# Fitting a nanobody to the J domain of mouse DnaJC11

How does a protein hold on to a helical surface where charged, polar and greasy side chains lie side by side? Polar groups give up water when covered and need partners in return, while nonpolar groups need a close fit. That is the problem posed by our site on the J domain of mouse DnaJ homolog subfamily C member 11. Every complex here is a model, and every binding outcome is a prediction drawn from it, not a measurement.

The target: DYYSLLNVRREASSEELKAAYRRLCMLYHPDKHRDPELKSQAERLFNLVHQAYEVLSDPQTRAIYDIYG

The starting binder, a 118-residue nanobody: EVQLVESGGGLVQPGGSLRLSCTASGMDSSNYMMGWYRQAPGNQRELAATITSHGLPIYADSVKGRFTISRDKNTVYLQMNSLKPEDTAVYYCHLRLMLSIDNAEEYWGQGTQVTVSS

Numbering runs sequentially along each chain, not by an antibody scheme. All swaps are in the binder, and target residues are marked as such. Each variant is compared with the parent sequence, the best design up to that point.

## Y32H and R96L

Q: Y32 in CDR1 grazes target E54, while R96 in CDR3 hydrogen-bonds to target S57 and lies against target D58. What do histidine and leucine do here?

A: They are predicted to diminish binding sharply, and no reliable pose emerges. Leucine cannot replace arginine's hydrogen bond, a plausible cause, though Y32H may contribute.

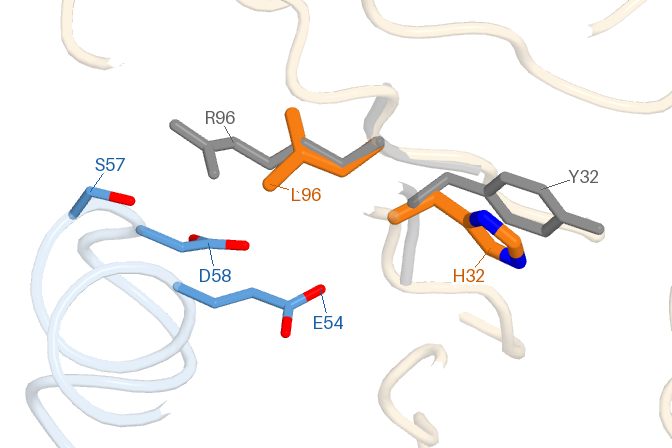
R96L and Y32H overlaid on the parent's pose near target E54, S57 and D58, with old side chains gray, new ones orange and target residues blue. Only one of the repeated predictions is pictured each time, with dashes for its possible hydrogen bonds; some don't hold up in repeat predictions, and the text doesn't count them.

## T52Y and R96K

Q: T52 in CDR2 rests on target E54. What if it becomes tyrosine while R96, the partner of target S57, becomes lysine?

A: Predicted binding falls steeply, leaving the pose uncertain. Lysine keeps the charge but lacks arginine's broad hydrogen-bonding head, and tyrosine may be too bulky. Either could be responsible.

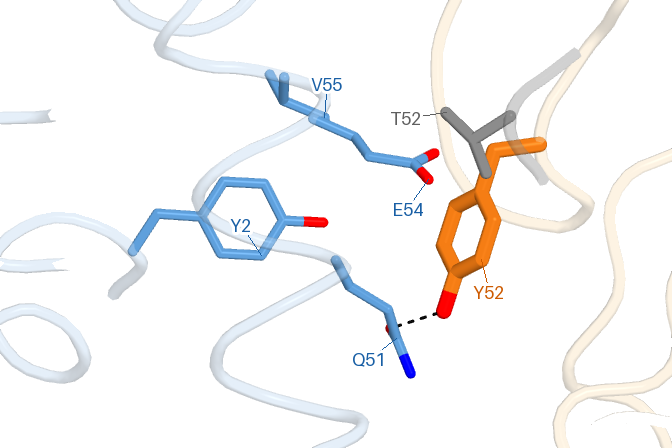
T52Y with target Y2, Q51, E54 and V55.

## N31H, T50H and H54Q

Q: N31 in CDR1 hydrogen-bonds to target H50. In CDR2, T50 skims target T61 and H54 leans on target Q51. How do these polar replacements fare?

A: Together they are predicted to diminish binding greatly. With no dependable pose, we can only suspect that the new rings fit poorly where smaller side chains sat.

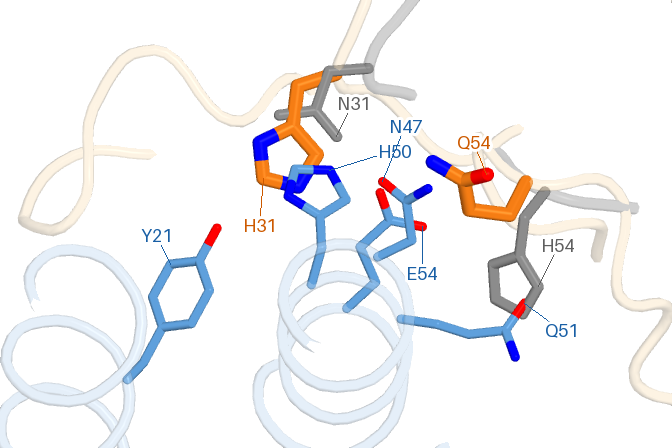
H54Q and N31H with target Y21, N47, H50, Q51 and E54.

## T52N, S53F and R96P

Q: T52 touches target E54, its CDR2 neighbor S53 hydrogen-bonds to E54 through both backbone and side chain, and R96 bonds to target S57. What follows from swapping them all?

A: A large loss of binding is predicted, and the complex cannot be placed with confidence. Phenylalanine and proline both lack hydrogen-bonding side chains, which may leave this polar patch unsatisfied.

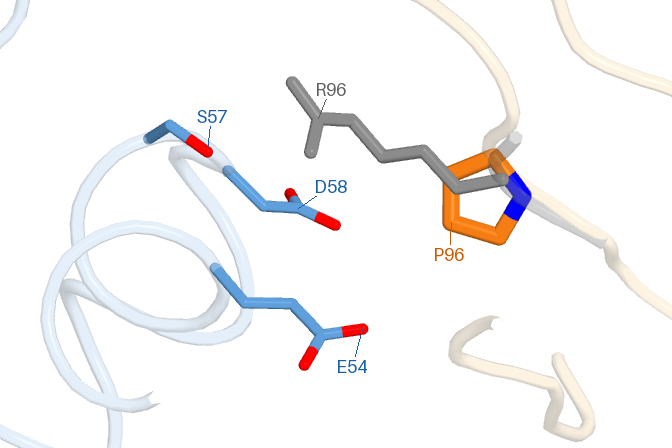
R96P overlaid on the parent's pose beside target E54, S57 and D58.

## S53K and H54L

Q: S53 bonds to target E54, and H54 contacts target Q51. What about lysine and leucine in their places?

A: This pair is predicted to diminish binding. K53 keeps only the backbone bond and forms no salt bridge, and L54 lies against target N47. Binder T52 and L56 engage target Q51, but R96 slips off target D58. Opposite charge may be a poor substitute for a well-placed hydroxyl.

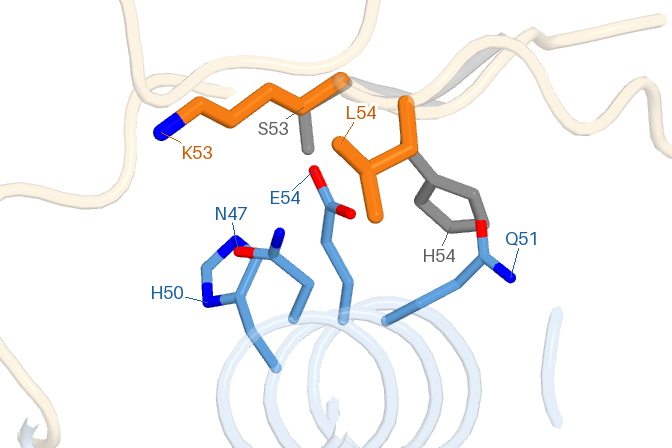
H54L and S53K with target N47, H50, Q51 and E54.

## M98I

Q: M98 in CDR3 sits against target Y53. Can isoleucine do the same job?

A: The swap is predicted to diminish binding. I98 touches target Y53 and E54, but binder N31 loses its bond to target H50 and R96 leaves target D58. A stiffer, branched side chain probably nudges its neighbors out of place.

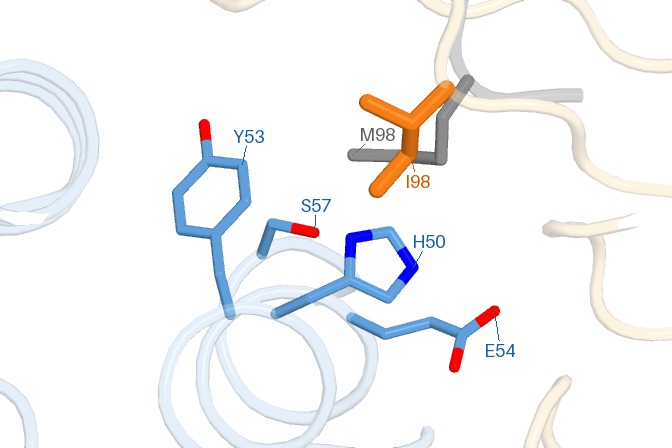
M98I with target H50, Y53, E54 and S57.

## Y32L and S53D

Q: Y32 only brushes target E54, whereas S53 hydrogen-bonds to it. What happens with leucine and aspartate?

A: Modeled binding drops heavily, with no trustworthy pose. Aspartate would face another carboxylate, so repulsion is a reasonable guess, although Y32L is not tested alone.

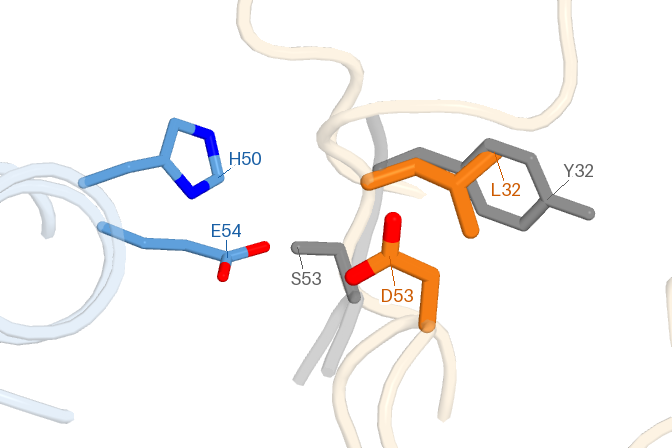
S53D and Y32L overlaid on the parent's pose near target H50 and E54.

## I58L

Q: I58 in CDR2 nestles among target V55, T61 and I64. Does moving its branch point matter?

A: Predicted binding is essentially unchanged, and the parent sequence stays. L58 covers the same patch, apparently fitting well enough in this setting. Small gains elsewhere, including binder L56 on target Y2 and M98 on target H50, bring no clear advantage.

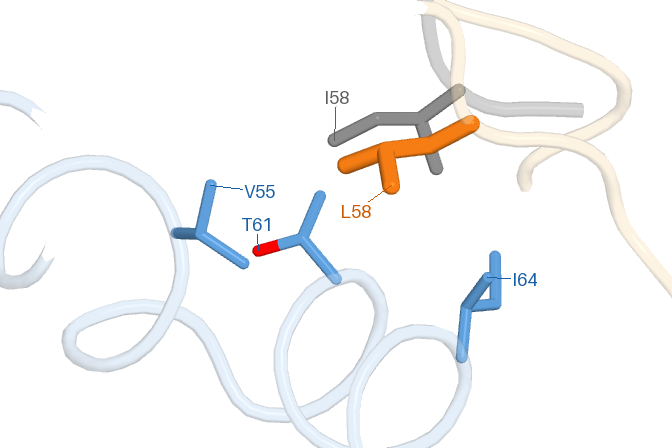
I58L with target V55, T61 and I64.

## T50S and T52R

Q: T50 lies at the fringe of target T61, and T52 rests on target E54. What if one shrinks to serine and the other grows to arginine?

A: The variant is predicted to diminish binding severely and has no convincing pose. Arginine could in principle pair with the glutamate, but may lack room. The effect of T50S cannot be separated.

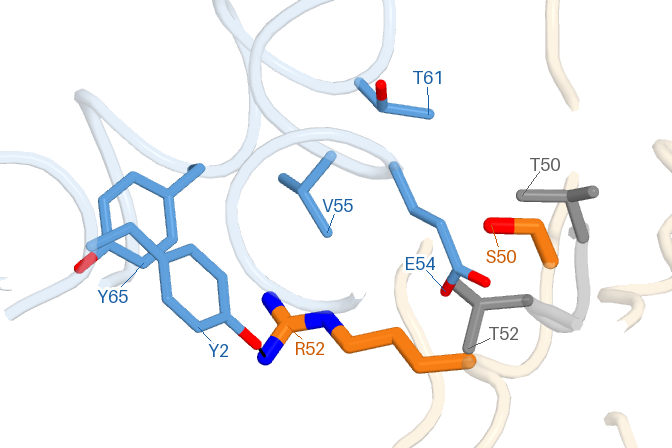
T52R and T50S with target Y2, E54, V55, T61 and Y65.

## N31D and I101P

Q: N31 bonds to target H50. I101 in CDR3 contacts target K18, Y21 and R22, and its backbone bonds to target Y53. What do aspartate and proline bring?

A: They are predicted to boost binding, and this variant becomes the parent sequence. D31 keeps the bond to target H50, despite the like charge of target E54 nearby. P101 lets go of target K18 but retains the other contacts. Proline may steady the loop, though neither swap can be credited alone.

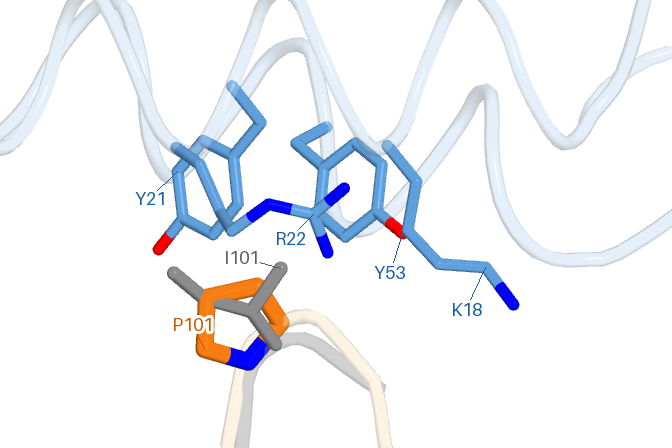
I101P with target K18, Y21, R22 and Y53.

## A104I

Q: A104 in CDR3 has no lasting contact with the target. What does isoleucine change?

A: A boost in binding is predicted, so A104I is carried forward too. I104 also stays clear of the target. However, binder M98 now reaches target H50, P101 touches target K18, and D102 adds a salt bridge to K18, while P101's backbone bond to target Y53 goes. The effect is presumably indirect, through the loop's shape.

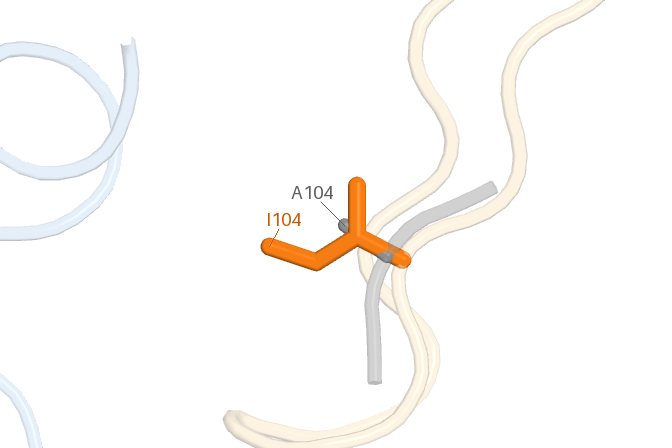
A104I, with no target residue close enough to be drawn.

## S53H and L56Y

Q: S53 bonds to target E54, and L56 in CDR2 hovers by target Y2 and Q51. How do aromatic rings fare here?

A: They are predicted to diminish binding. H53 meets target H50, Y56 meets target Q51, and framework L47 reaches target I64, but position 53 keeps only its backbone bond to target E54. The added packing seems not to repay the lost hydroxyl.

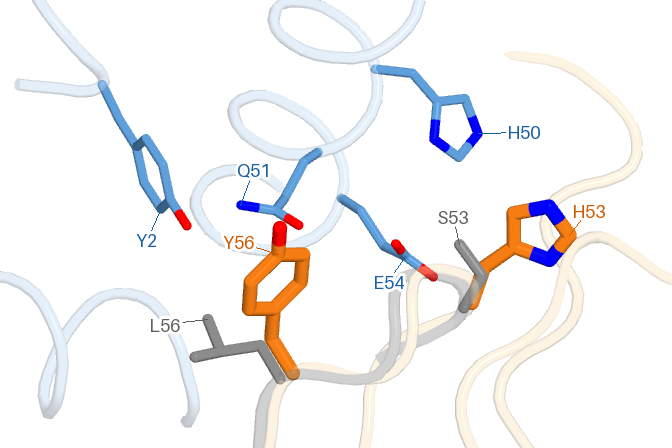
S53H and L56Y with target Y2, H50, Q51 and E54.

## I58L with N31D, I101P and A104I in place

Q: I58 still sits among target V55, T61 and I64. What does leucine do in the present parent sequence?

A: Here it is predicted to diminish binding drastically, and no credible pose is found. The contacts do not explain the difference, but a swap tolerated in one background need not be tolerated in another.

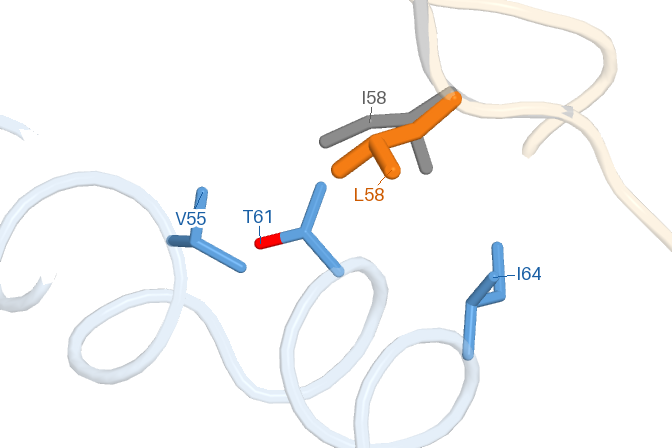
I58L overlaid on the parent's pose beside target V55, T61 and I64.

## M33L

Q: M33 in CDR1 now spans target E54, D58 and T61. Does leucine serve as well?

A: This single swap brings a major predicted loss of binding and an unresolved pose. Methionine's slender, flexible chain probably reaches where a shorter, forked one cannot.

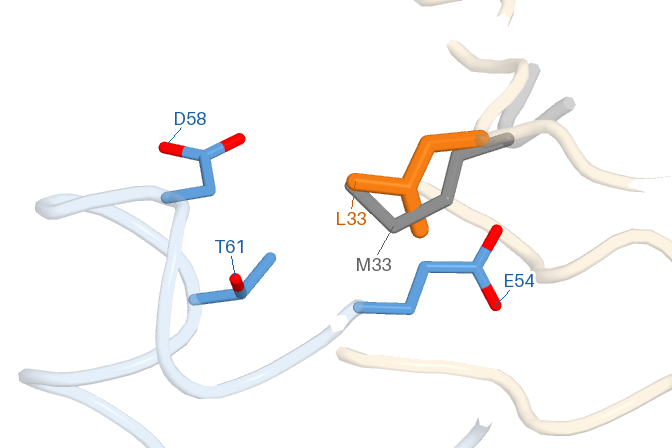
M33L overlaid on the parent's pose beside target E54, D58 and T61.

## H54Y and R96K

Q: H54 now contacts target N47 and Q51 and bonds to target H50. R96 bonds to the side chain and backbone of target S57 and forms a salt bridge with target D58. What about tyrosine and lysine?

A: The combination is predicted to diminish binding strongly. Y54 bonds to target Y2 and the backbone of target Q51, but K96 keeps only the side-chain bond to target S57. Despite some new contacts elsewhere, binder M33 leaves target D58 and T61, and framework Y37 leaves target Q60. Lysine may be unable to hold this region together, though tyrosine could also shift the pose.

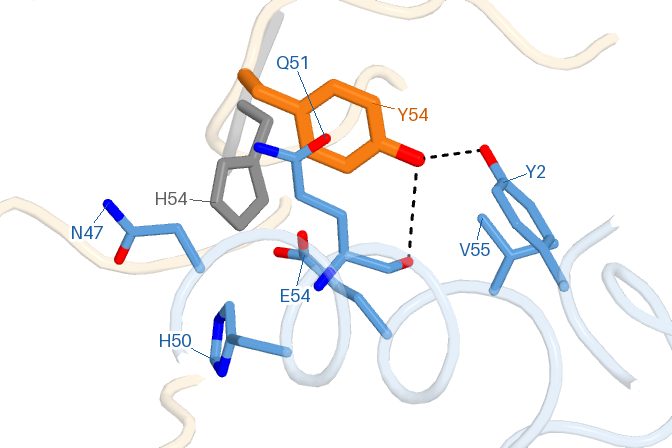
H54Y with target Y2, N47, H50, Q51, E54 and V55.

## R96N

Q: Can asparagine alone take over R96's bonds to target S57 and D58?

A: Predicted binding collapses, and the pose becomes uncertain. Asparagine is polar but short and uncharged. Taken with the other swaps here, this suggests that arginine's reach, charge and head group matter together.

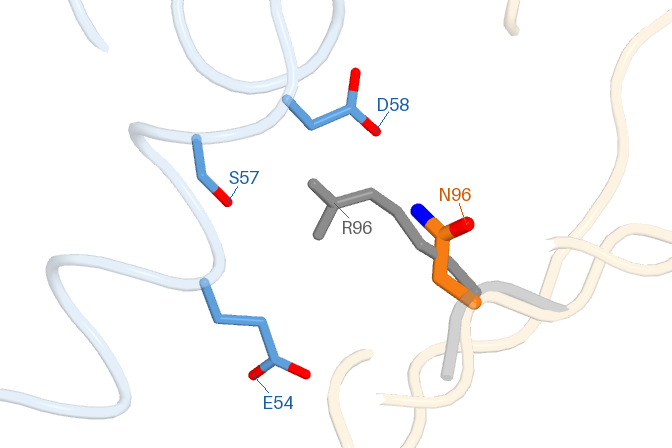
R96N overlaid on the parent's pose beside target E54, S57 and D58.

## H54K, I58R and Y59I

Q: H54 engages target N47, H50 and Q51, I58 covers target V55, T61 and I64, and Y59 in CDR2 grazes target I64. What do lysine, arginine and isoleucine do?

A: They are predicted to diminish binding by a wide margin, yielding no secure pose. Placing a charge on I58's largely nonpolar patch is a likely liability, but the swaps are not separated.

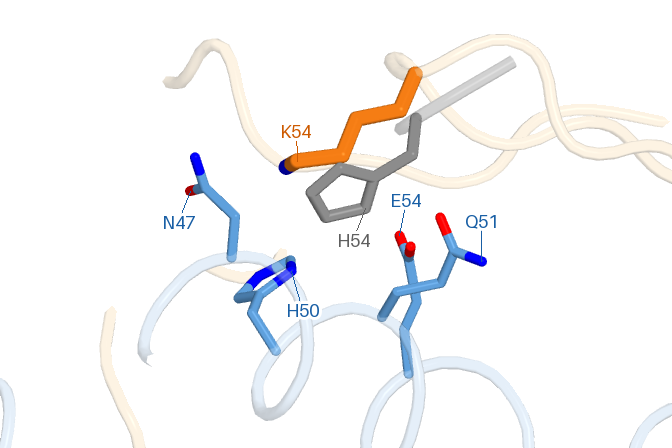
H54K overlaid on the parent's pose beside target N47, H50, Q51 and E54.

## S53I

Q: S53 holds target E54 by backbone and side chain. What if isoleucine is the only swap?

A: A steep decline in binding is predicted. I53 keeps the backbone bond but offers the carboxylate only hydrocarbon. Binder T52 and L56 gain contact with target Q51, while M33 loses target D58 and T61. The missing hydroxyl and added bulk probably both count.

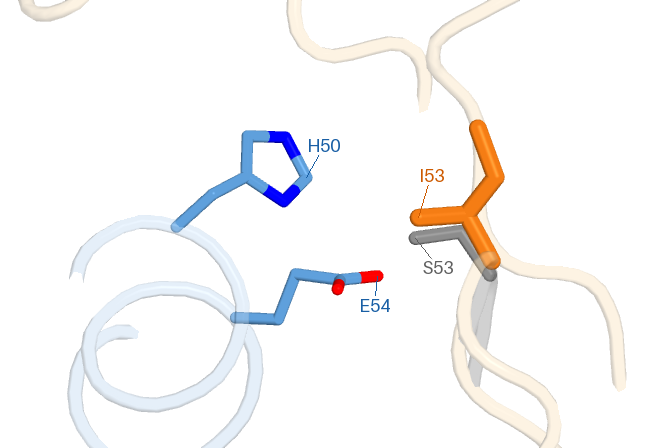
S53I with target H50 and E54.

## H54R, L56A and S100D

Q: H54 engages target N47, H50 and Q51, L56 skims target Y2 and Q51, and S100 in CDR3 makes no persistent target contact. How do arginine, alanine and aspartate fare?

A: The trio is predicted to boost binding and is kept. R54 bonds to target N47 and lies along N47, H50 and Q51, while A56 stays marginal and D100 makes no lasting contact. Binder T52 now bonds to target Q51. D31 loses its bond to target H50 but also its closeness to target E54, and L47 leaves target Q60. Arginine's long chain and polar tip may suit this patch, though no swap is isolated.

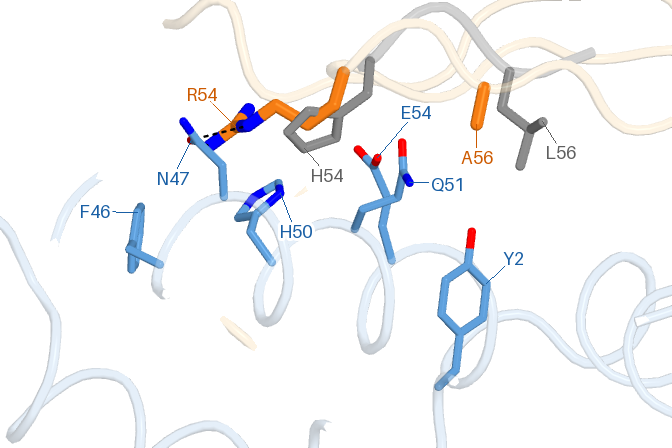
H54R and L56A with target Y2, F46, N47, H50, Q51 and E54.

## What this target wants from a binder

The best design carries N31D, H54R, L56A, S100D, I101P and A104I. Its predicted binding is far better than the starting binder's, with moderate confidence in the modeled interface.

Its sequence: EVQLVESGGGLVQPGGSLRLSCTASGMDSSDYMMGWYRQAPGNQRELAATITSRGAPIYADSVKGRFTISRDKNTVYLQMNSLKPEDTAVYYCHLRLMLDPDNIEEYWGQGTQVTVSS

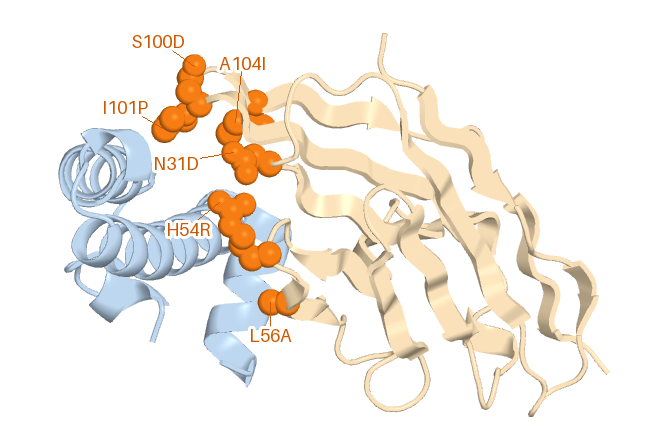
The whole final complex, with the target pale blue, the binder pale orange and side chains that differ from the start as orange spheres.

At the center of the site, the predictions favor a small hydroxyl at binder position 53 for target E54, and arginine at 96 for target S57 and D58. Around them they favor flexible methionines at 33 and 98, and isoleucine at 58 on target V55, T61 and I64. Single swaps support each of these choices.

With less direct evidence, they favor a compact T52 and a long, polar R54 by target Q51 and N47, and P101 followed by acidic D102 against the patch of target K18, Y21 and R22. I104 appears to help from outside the interface. Framework Y37, L47 and D61 meet target Q60, I64 and Y68 respectively, but remain untested.

The predictions argue against bulk at binder positions 52 and 53, an acid at 53 facing target E54, and any of the tested replacements for R96. They also warn against assuming that similar side chains are interchangeable, since methionine to leucine or isoleucine, and even isoleucine to leucine, can diminish modeled binding on this surface.